# Nanobody design against an Ancylostoma SEA domain-containing protein

The target is a SEA domain-containing protein from Ancylostoma.

Target sequence: MLRLLYLLFVARTVLSCAPGTGNDIATMTLRTNSHHSYSNPYYYTSRVEQEMRKLFRAHNINYDPNFVRITTRGENDKLVVTVQAYSVDCGRAPDFMSKLRRQIGDLIQSGHVSCSNGMEFNV

Starting nanobody, numbered sequentially along the chain: QVQLVETGGGLVQPGGSLKLSCAASGSISNAPAMGWYRQAPGKQRELVATMFNDGNILSEDSVKGRFTISRDNAKNTVYLQMNSLKPEDTAVYYCNAKIGDGEFRSYWGQGTQVTVSS

Predicted structure:
């Protein structure tokens, strides 16, 4: 009951704030199937953002791009996408990130999540 | 510098069609991404469709099958063909170009109004 009411309250009161109760920073590293040197990084960051927005919408959470930074880099000739999410509750991150992994499974080989609270896991 | 000018907006009946044009002042043939966003009153600006220089296209789910993005590099112009228009498509439509290496810069047009109403 209290957690449901909290989520509904947060969704109603904030257009400019990230959801959740924590001040955690979650970093997700996504290794793609694509070669870094000929891939268009803007497609990958845009596709990841699109799927994140869908998941936020499905949970009635406002997506604020000021609290999400999506970047790319090369690693061993593969394109790697990095997602940093600020002001998150990392306790809920495994379930959310597993859902995101399923949505973008056609793009990536593997994912790793690291949280500022010390939590780490693969997706 | 790239300047973007949208045209083709207007008032249309539900089920109707419009074709938006975005004329660029510089070459867009090598822009990593060119596309269209829209913003309805009181809502956040949202992606409509983006064309990437590797041939990929990304579209918002609600417009897939109805809207088609294309470009004519000889005319430095990007198009959005909008078919089967609905009242919820009512918004200001903005052209966007992402240009640069590494960190891209976004260039925005001033917008064109599309109103779908009986």
């Amino acid at each position: 009951m209290l957690r449901l009411l909290y989520l509904l309250f947060v969704a109603r009161t904030v257009l400019s704030c990230a959801p959740g109760t924590g001040n955690d920073i979650a970093t997700m590293t996504l290794r793609t199937n694509s070669h870094h040197s000929y891939s268009n990084p803007y497609y990958y960051t845009s596709r990841v953002e699109q799927e994140m927005r869908k998941l936020f919408r499905a949970h009635n959470i406002n997506y604020d791009p000021n609290f999400v930074r999506i970047t790319t880099r090369g690693e061993n000739d593969k394109l790697v996408v990095t997602v940093q999410a600020y002001s998150v509750d990392c306790g809920r991150a495994p379930d959310f990130m597993s859902k995101l992994r399923r949505q973008i499974g056609d793009l990536i080989q593997s994912g790793h999540v690291s949280c500022s609270n010390g939590m780490e896991f693969n997706v | 510098q790239v300047q973007l000018v949208e045209t083709g907006g207007g008032l249309v009946q539900p089920g109707g069609s419009l074709k938006l044009s975005c004329a660029a002042s510089g070459s867009i043939s090598n822009a990593p991404a060119m596309g269209w966003y829209r913003q309805a009153p009181g809502k956040q600006r949202e992606l409509v469709a983006t064309m990437f220089n590797d041939g990929n296209i990304l579209s918002e789910d609600s417009v897939k099958g109805r809207f088609t993005i294309s470009r004519d590099n000889a005319k430095n112009t990007v198009y959005l063909q909008m078919n089967s228009l609905k009242p919820e498509d009512t918004a200001v439509y903005y052209c966007n170009a992402k240009i640069g290496d590494g960190e891209f810069r976004s260039y925005w047009g001033q917008g064109t109004q599309v109103t779908v109403s009986s």

All structures and binding outcomes here come from computation, not from measurement.

1. The first variant changes the binder's P to L at position 32 (CDR1), L to R at position 58 (CDR2) and G to K at position 102 (CDR3). P32 rests on target Y42 and hydrogen-bonds through its backbone to target N40, L58 lies against target S46, R47 and Q50, and G102 grazes Y42. The predicted result is a large loss of binding relative to the starting design, which remains the current lead. No reliable complex emerges. Arginine beside target R47 may be repelled, but the three effects cannot be separated.

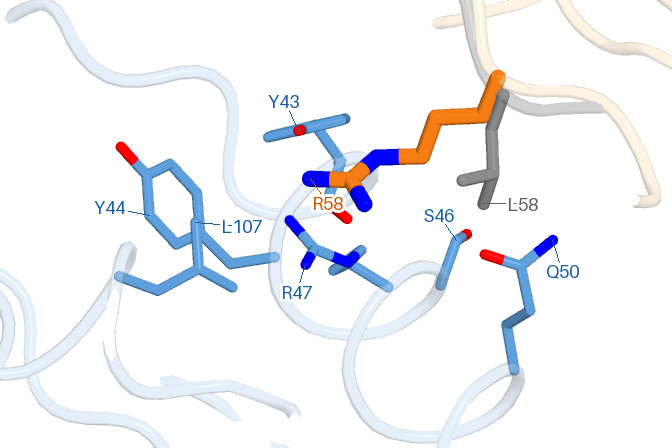
L to R at position 58, overlaid on the starting pose near target S46, R47 and Q50, with the old side chain gray, the new one orange and target residues blue. Throughout, dashed lines are the polar contacts of just the one model drawn; the text goes by what most predictions agree on, which may be fewer bonds.

2. The mutations are F to E at position 52 (CDR2) and E to Y at position 103 (CDR3). Binder F52 packs against target N40, Y42, Y43 and S46, while E103 has no consistent partner. Compared with the current lead, predicted binding is far worse. The model cannot place this variant with confidence. Exchanging a well-packed ring for a charged group is the likelier cause, though it is not isolated.

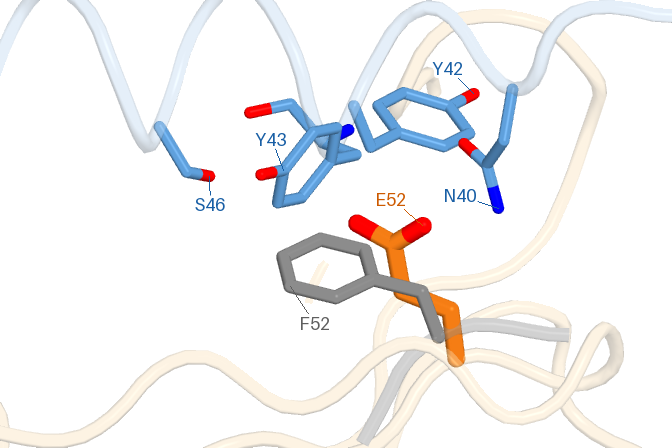
F to E at position 52, overlaid on the lead's pose beside target N40, Y42, Y43 and S46.

3. F to M at position 52 alone replaces the ring that meets target N40, Y42, Y43 and S46. This variant is expected to come out behind the current lead. Its binding mode is uncertain. Methionine is hydrophobic but flexible, which suggests that the site wants a flat ring and not merely a nonpolar side chain.

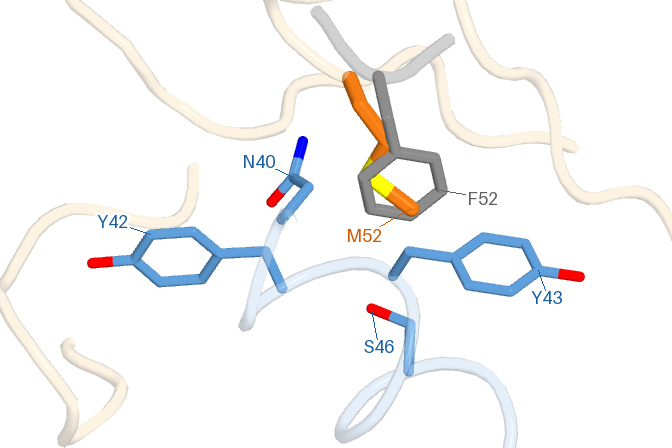
F to M at position 52, with target N40, Y42, Y43 and S46.

4. This variant combines D to L at position 54 (CDR2) with F to I at position 104 (CDR3). Binder D54 sits against target N40, and F104 against target Y42. Predicted affinity is neither appreciably gained nor lost, so the lead is unchanged. I104 keeps the Y42 contact, while L54 only brushes target Y38 and N40. The mutations could both be neutral, or they could offset each other.

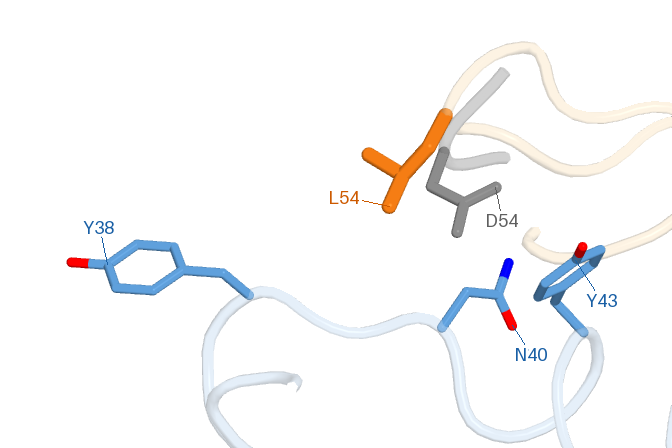
D to L at position 54, with target Y38, N40 and Y43.

5. L to P at position 58 changes the binder side chain lying along target S46, R47 and Q50. Predicted binding goes down sharply. No dependable pose is found. Proline has less reach than leucine and constrains the backbone, so it may both remove packing and disturb the neighbouring hydrogen bond from binder S59 to target Q50.

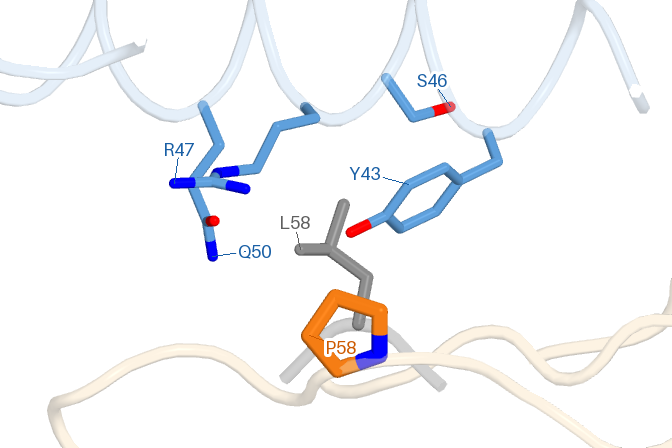
L to P at position 58, overlaid on the lead's pose near target Y43, S46, R47 and Q50.

6. The mutations are P to W at position 32, L to Y at position 58 and S to Y at position 59 (CDR2). Binder P32 meets target N40 and Y42, L58 meets S46, R47 and Q50, and the S59 backbone bonds to Q50. The computed result is a heavy loss of binding relative to the current lead. The complex is not modelled convincingly. Three large rings may crowd the interface, but none can be singled out.

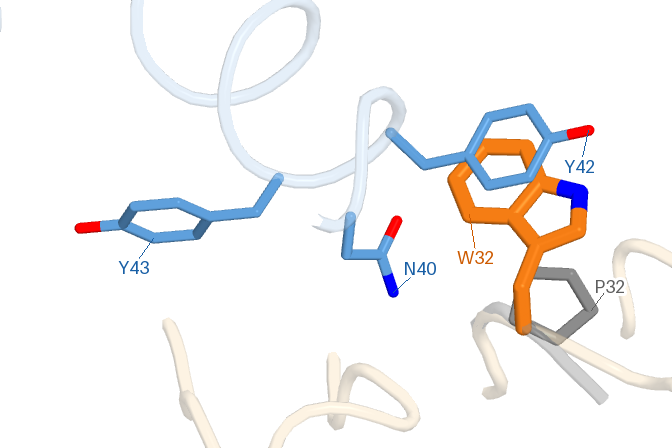
P to W at position 32, overlaid on the lead's pose beside target N40, Y42 and Y43.

7. F to I at position 104 now appears alone, replacing the binder ring that rests on target Y42. Against the current lead, predicted binding is better, and this variant becomes the lead. I104 still packs against Y42, and binder framework residue Q44 gains a hydrogen bond to target R53. The smaller, branched side chain may let the nanobody settle differently. In variant 4, then, leucine at position 54 probably cancelled this benefit.

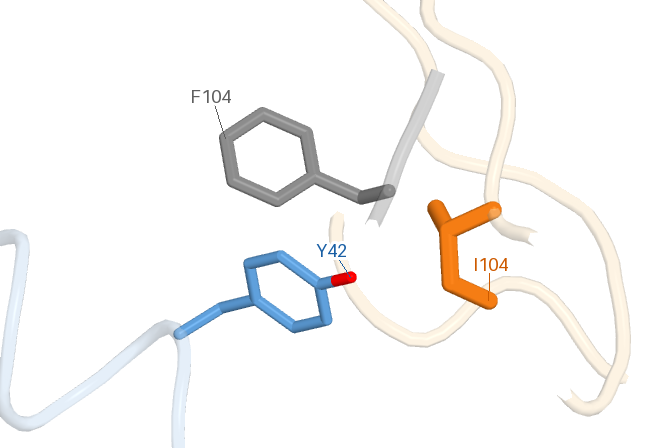
F to I at position 104, with target Y42.

8. This variant carries F to K at position 52 and S to L at position 59. In the lead, binder F52 contacts target N40, Y42 and Y43, and S59 makes its backbone bond to target Q50. The variant is predicted to fall far behind the current lead. It has no trustworthy pose. Lysine, like glutamate before it, puts a charge where a ring was packed, although L59 may also contribute.

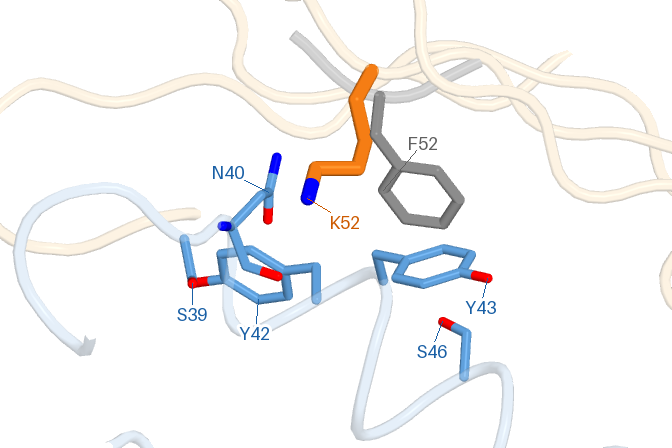
F to K at position 52, overlaid on the lead's pose among target N40, Y42, Y43 and S46.

9. Three CDR2 residues change: F to L at position 52, N to Y at position 56 and I to L at position 57. Binder F52 meets target N40, Y42 and Y43, N56 leans on Y43, and I57 makes no lasting contact. Much of the predicted affinity is lost. The variant's placement is unresolved. Losing the ring at position 52 would fit the methionine result, but added bulk at position 56 could matter too.

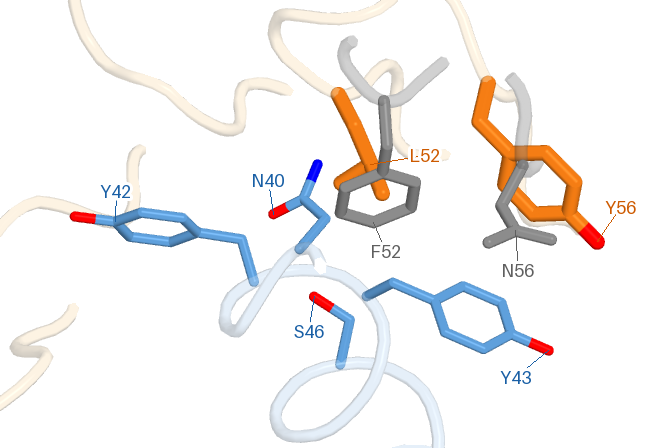
F to L at position 52 and N to Y at position 56, with target N40, Y42, Y43 and S46.

10. The mutations are P to M at position 32 and F to Y at position 52. Both original binder residues contact target N40 and Y42, and F52 also reaches Y43. Predicted binding goes up, and both mutations enter the lead. M32 preserves the backbone bond to N40 and the packing against Y42. Y52 retains the ring contacts and adds a hydrogen bond to target S46. That bond is a plausible source of the gain, though methionine may share the credit.

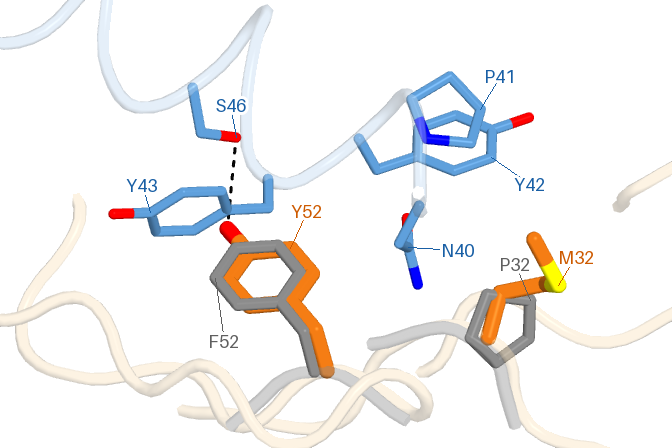
F to Y at position 52 and P to M at position 32, with target N40, P41, Y42, Y43 and S46.

11. N to D at position 56 is paired with S to A at position 59. Binder N56 lies against target Y43, and the S59 backbone bonds to target Q50. The modelled result is a large loss of binding relative to the current lead. No credible complex is obtained. A charge against the Y43 ring may be unfavorable. Alanine could still make the backbone bond, so the contacts alone would not explain any harm from it.

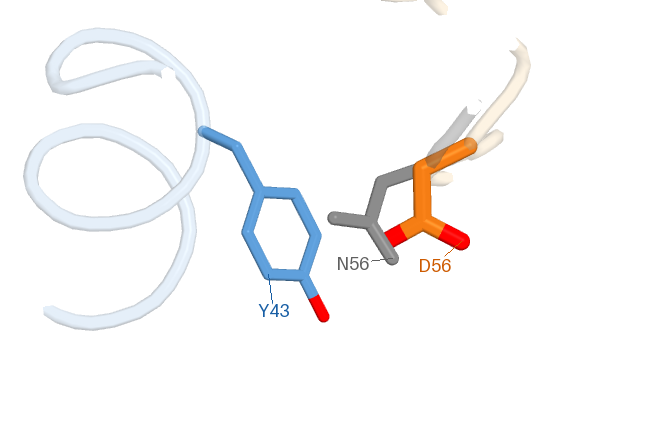
N to D at position 56, overlaid on the lead's pose beside target Y43.

12. This variant has D to N at position 54, N to D at position 56 and L to R at position 58. Binder D54 touches target N40 and hydrogen-bonds to its backbone, N56 meets Y43, and L58 spans Y43, S46, R47 and Q50. Compared with the current lead, computed binding is much worse. The pose is again uncertain. D56 and R58 have each appeared in an earlier losing variant, making both suspects, but neither is isolated.

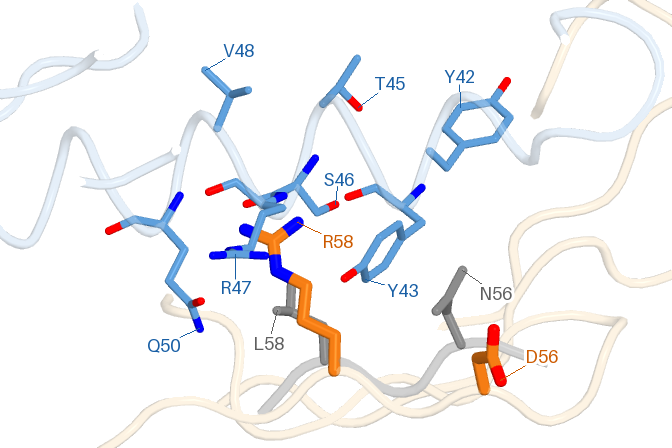
L to R at position 58 and N to D at position 56, overlaid on the lead's pose near target Y43, S46, R47 and Q50.

13. The mutations are Y to W at position 52, N to F at position 56 and L to N at position 58. All three original binder residues touch target Y43, with Y52 also bonding to S46 and L58 extending to R47 and Q50. The variant is expected to land far behind the current lead. It cannot be positioned reliably. Tryptophan lacks the hydroxyl and may be too large, while the other mutations reshape the packing around Y43.

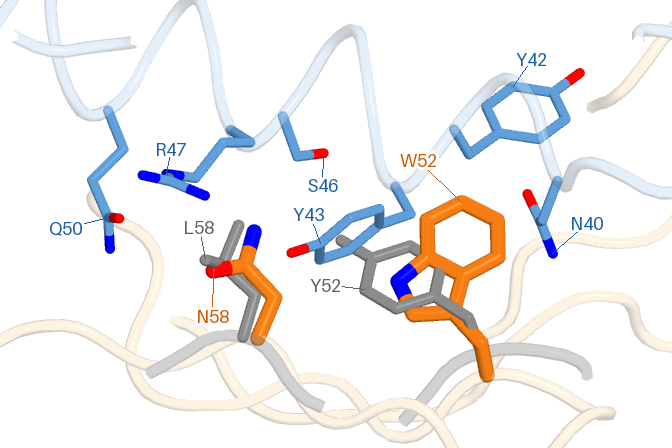
Y to W at position 52 and L to N at position 58, overlaid on the lead's pose with target N40, Y42, Y43, S46, R47 and Q50.

14. L to Q at position 58 puts an amide where binder leucine packs against target Y43, S46, R47 and Q50. As a result, predicted affinity is lost. Q58 keeps those contacts and adds hydrogen bonds to S46, its backbone and Q50, while binder D54 picks up target S39. However, binder Q44 loses its bonds to target R53 and the Y63 backbone, and binder E60 loses its salt bridge to target R57. The local bonds seem to come at the cost of a shift that loosens the framework contacts.

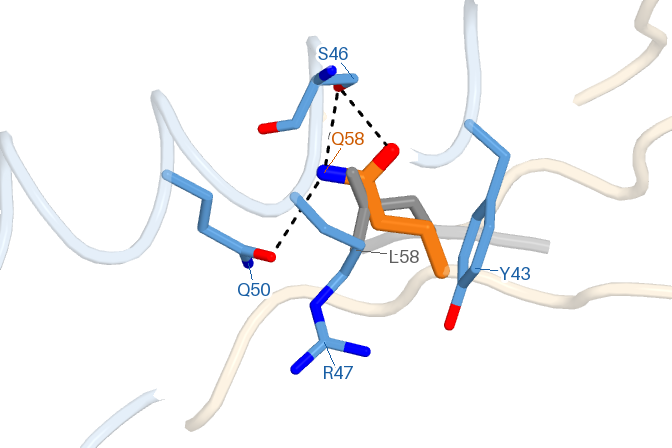
L to Q at position 58, with target Y43, S46, R47 and Q50.

15. This variant joins L to F at position 58 with I to Y at position 104. Binder L58 lies across target Y43, S46, R47 and Q50, and I104 rests on Y42. Predicted binding drops steeply. No convincing pose remains. Both mutations replace an aliphatic side chain with a larger ring, so crowding at either site is plausible.

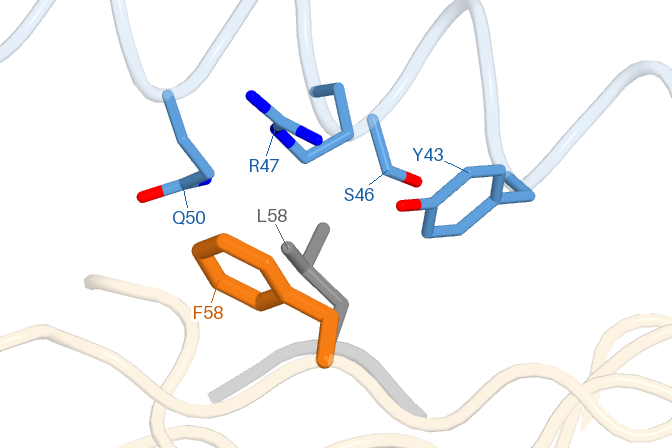
L to F at position 58, with target Y43, S46, R47 and Q50.

16. Three CDR3 residues change: D to E at position 101, R to Y at position 105 and S to D at position 106. None of these binder residues touches the target consistently. The predicted result is a gain in binding over the current lead, and all three are carried forward. The new residues make no regular contacts either, so contacts do not explain the gain. Loop shape, or a more negative charge approaching a basic target surface, might contribute.

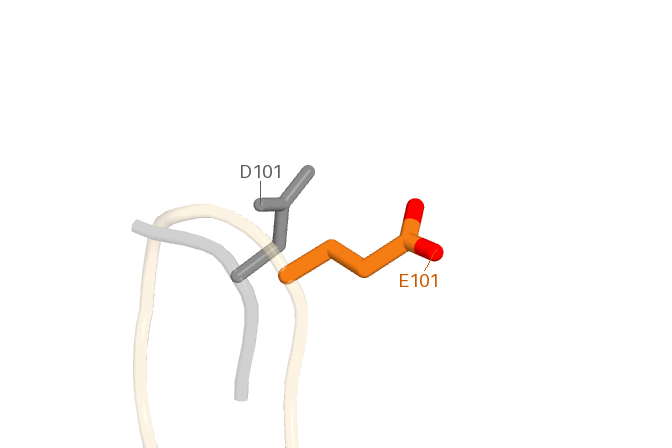
D to E at position 101, with no target residue close enough to be drawn.

17. The mutations Y to F at position 52 and I to F at position 104 restore two starting residues. Binder Y52 packs against target N40, Y42 and Y43 and bonds to S46, while I104 meets Y42. Against the current lead, predicted binding is worse. Both phenylalanines still pack against the target, but the hydrogen bond to S46 disappears. This agrees with variants 7 and 10 without showing how much each reversal costs.

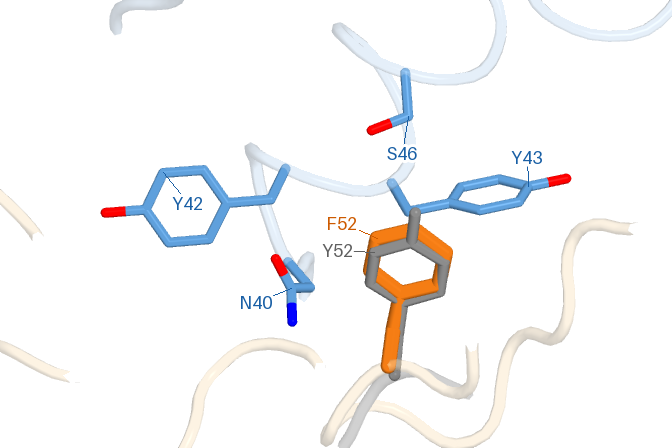
Y to F at position 52, with target N40, Y42, Y43 and S46.

The best design is variant 16, which differs from the start at M32, Y52, E101, I104, Y105 and D106. It is predicted to bind far better than the starting nanobody, with moderate confidence in the modelled interface.

Final sequence: QVQLVETGGGLVQPGGSLKLSCAASGSISNAMAMGWYRQAPGKQRELVATMYNDGNILSEDSVKGRFTISRDNAKNTVYLQMNSLKPEDTAVYYCNAKIGEGEIYDYWGQGTQVTVSS

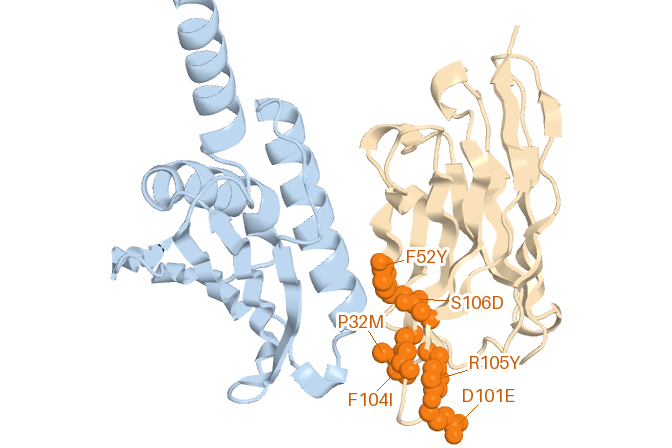
The whole final complex, with the target pale blue, the binder pale orange and side chains that differ from the start as orange spheres.

The predictions favor a binder that covers target N40, Y42 and Y43 and follows the helix toward R57. Binder position 52 does best with a six-membered ring, probably tyrosine, whose hydroxyl can bond to target S46. Position 58 favors leucine, which does better than proline or glutamine in direct comparisons. Position 104 favors isoleucine over phenylalanine against target Y42, alongside binder M32 and K98.

Polar contacts surround this packing. Binder N53, D54 and the M32 backbone bond to target N40, N56 lies against target Y43, and the S59 backbone bonds to target Q50. In the framework, binder E60 and D61 pair with target R57 and K54, while binder Q44 bonds to target R53 and the Y63 backbone.

The predictions argue against removing the ring at position 52 or gaining local hydrogen bonds at the expense of framework contacts. Charges or larger rings at positions 56 and 58, and substitutions at 59, also fare poorly, although they appear only in combination with other mutations.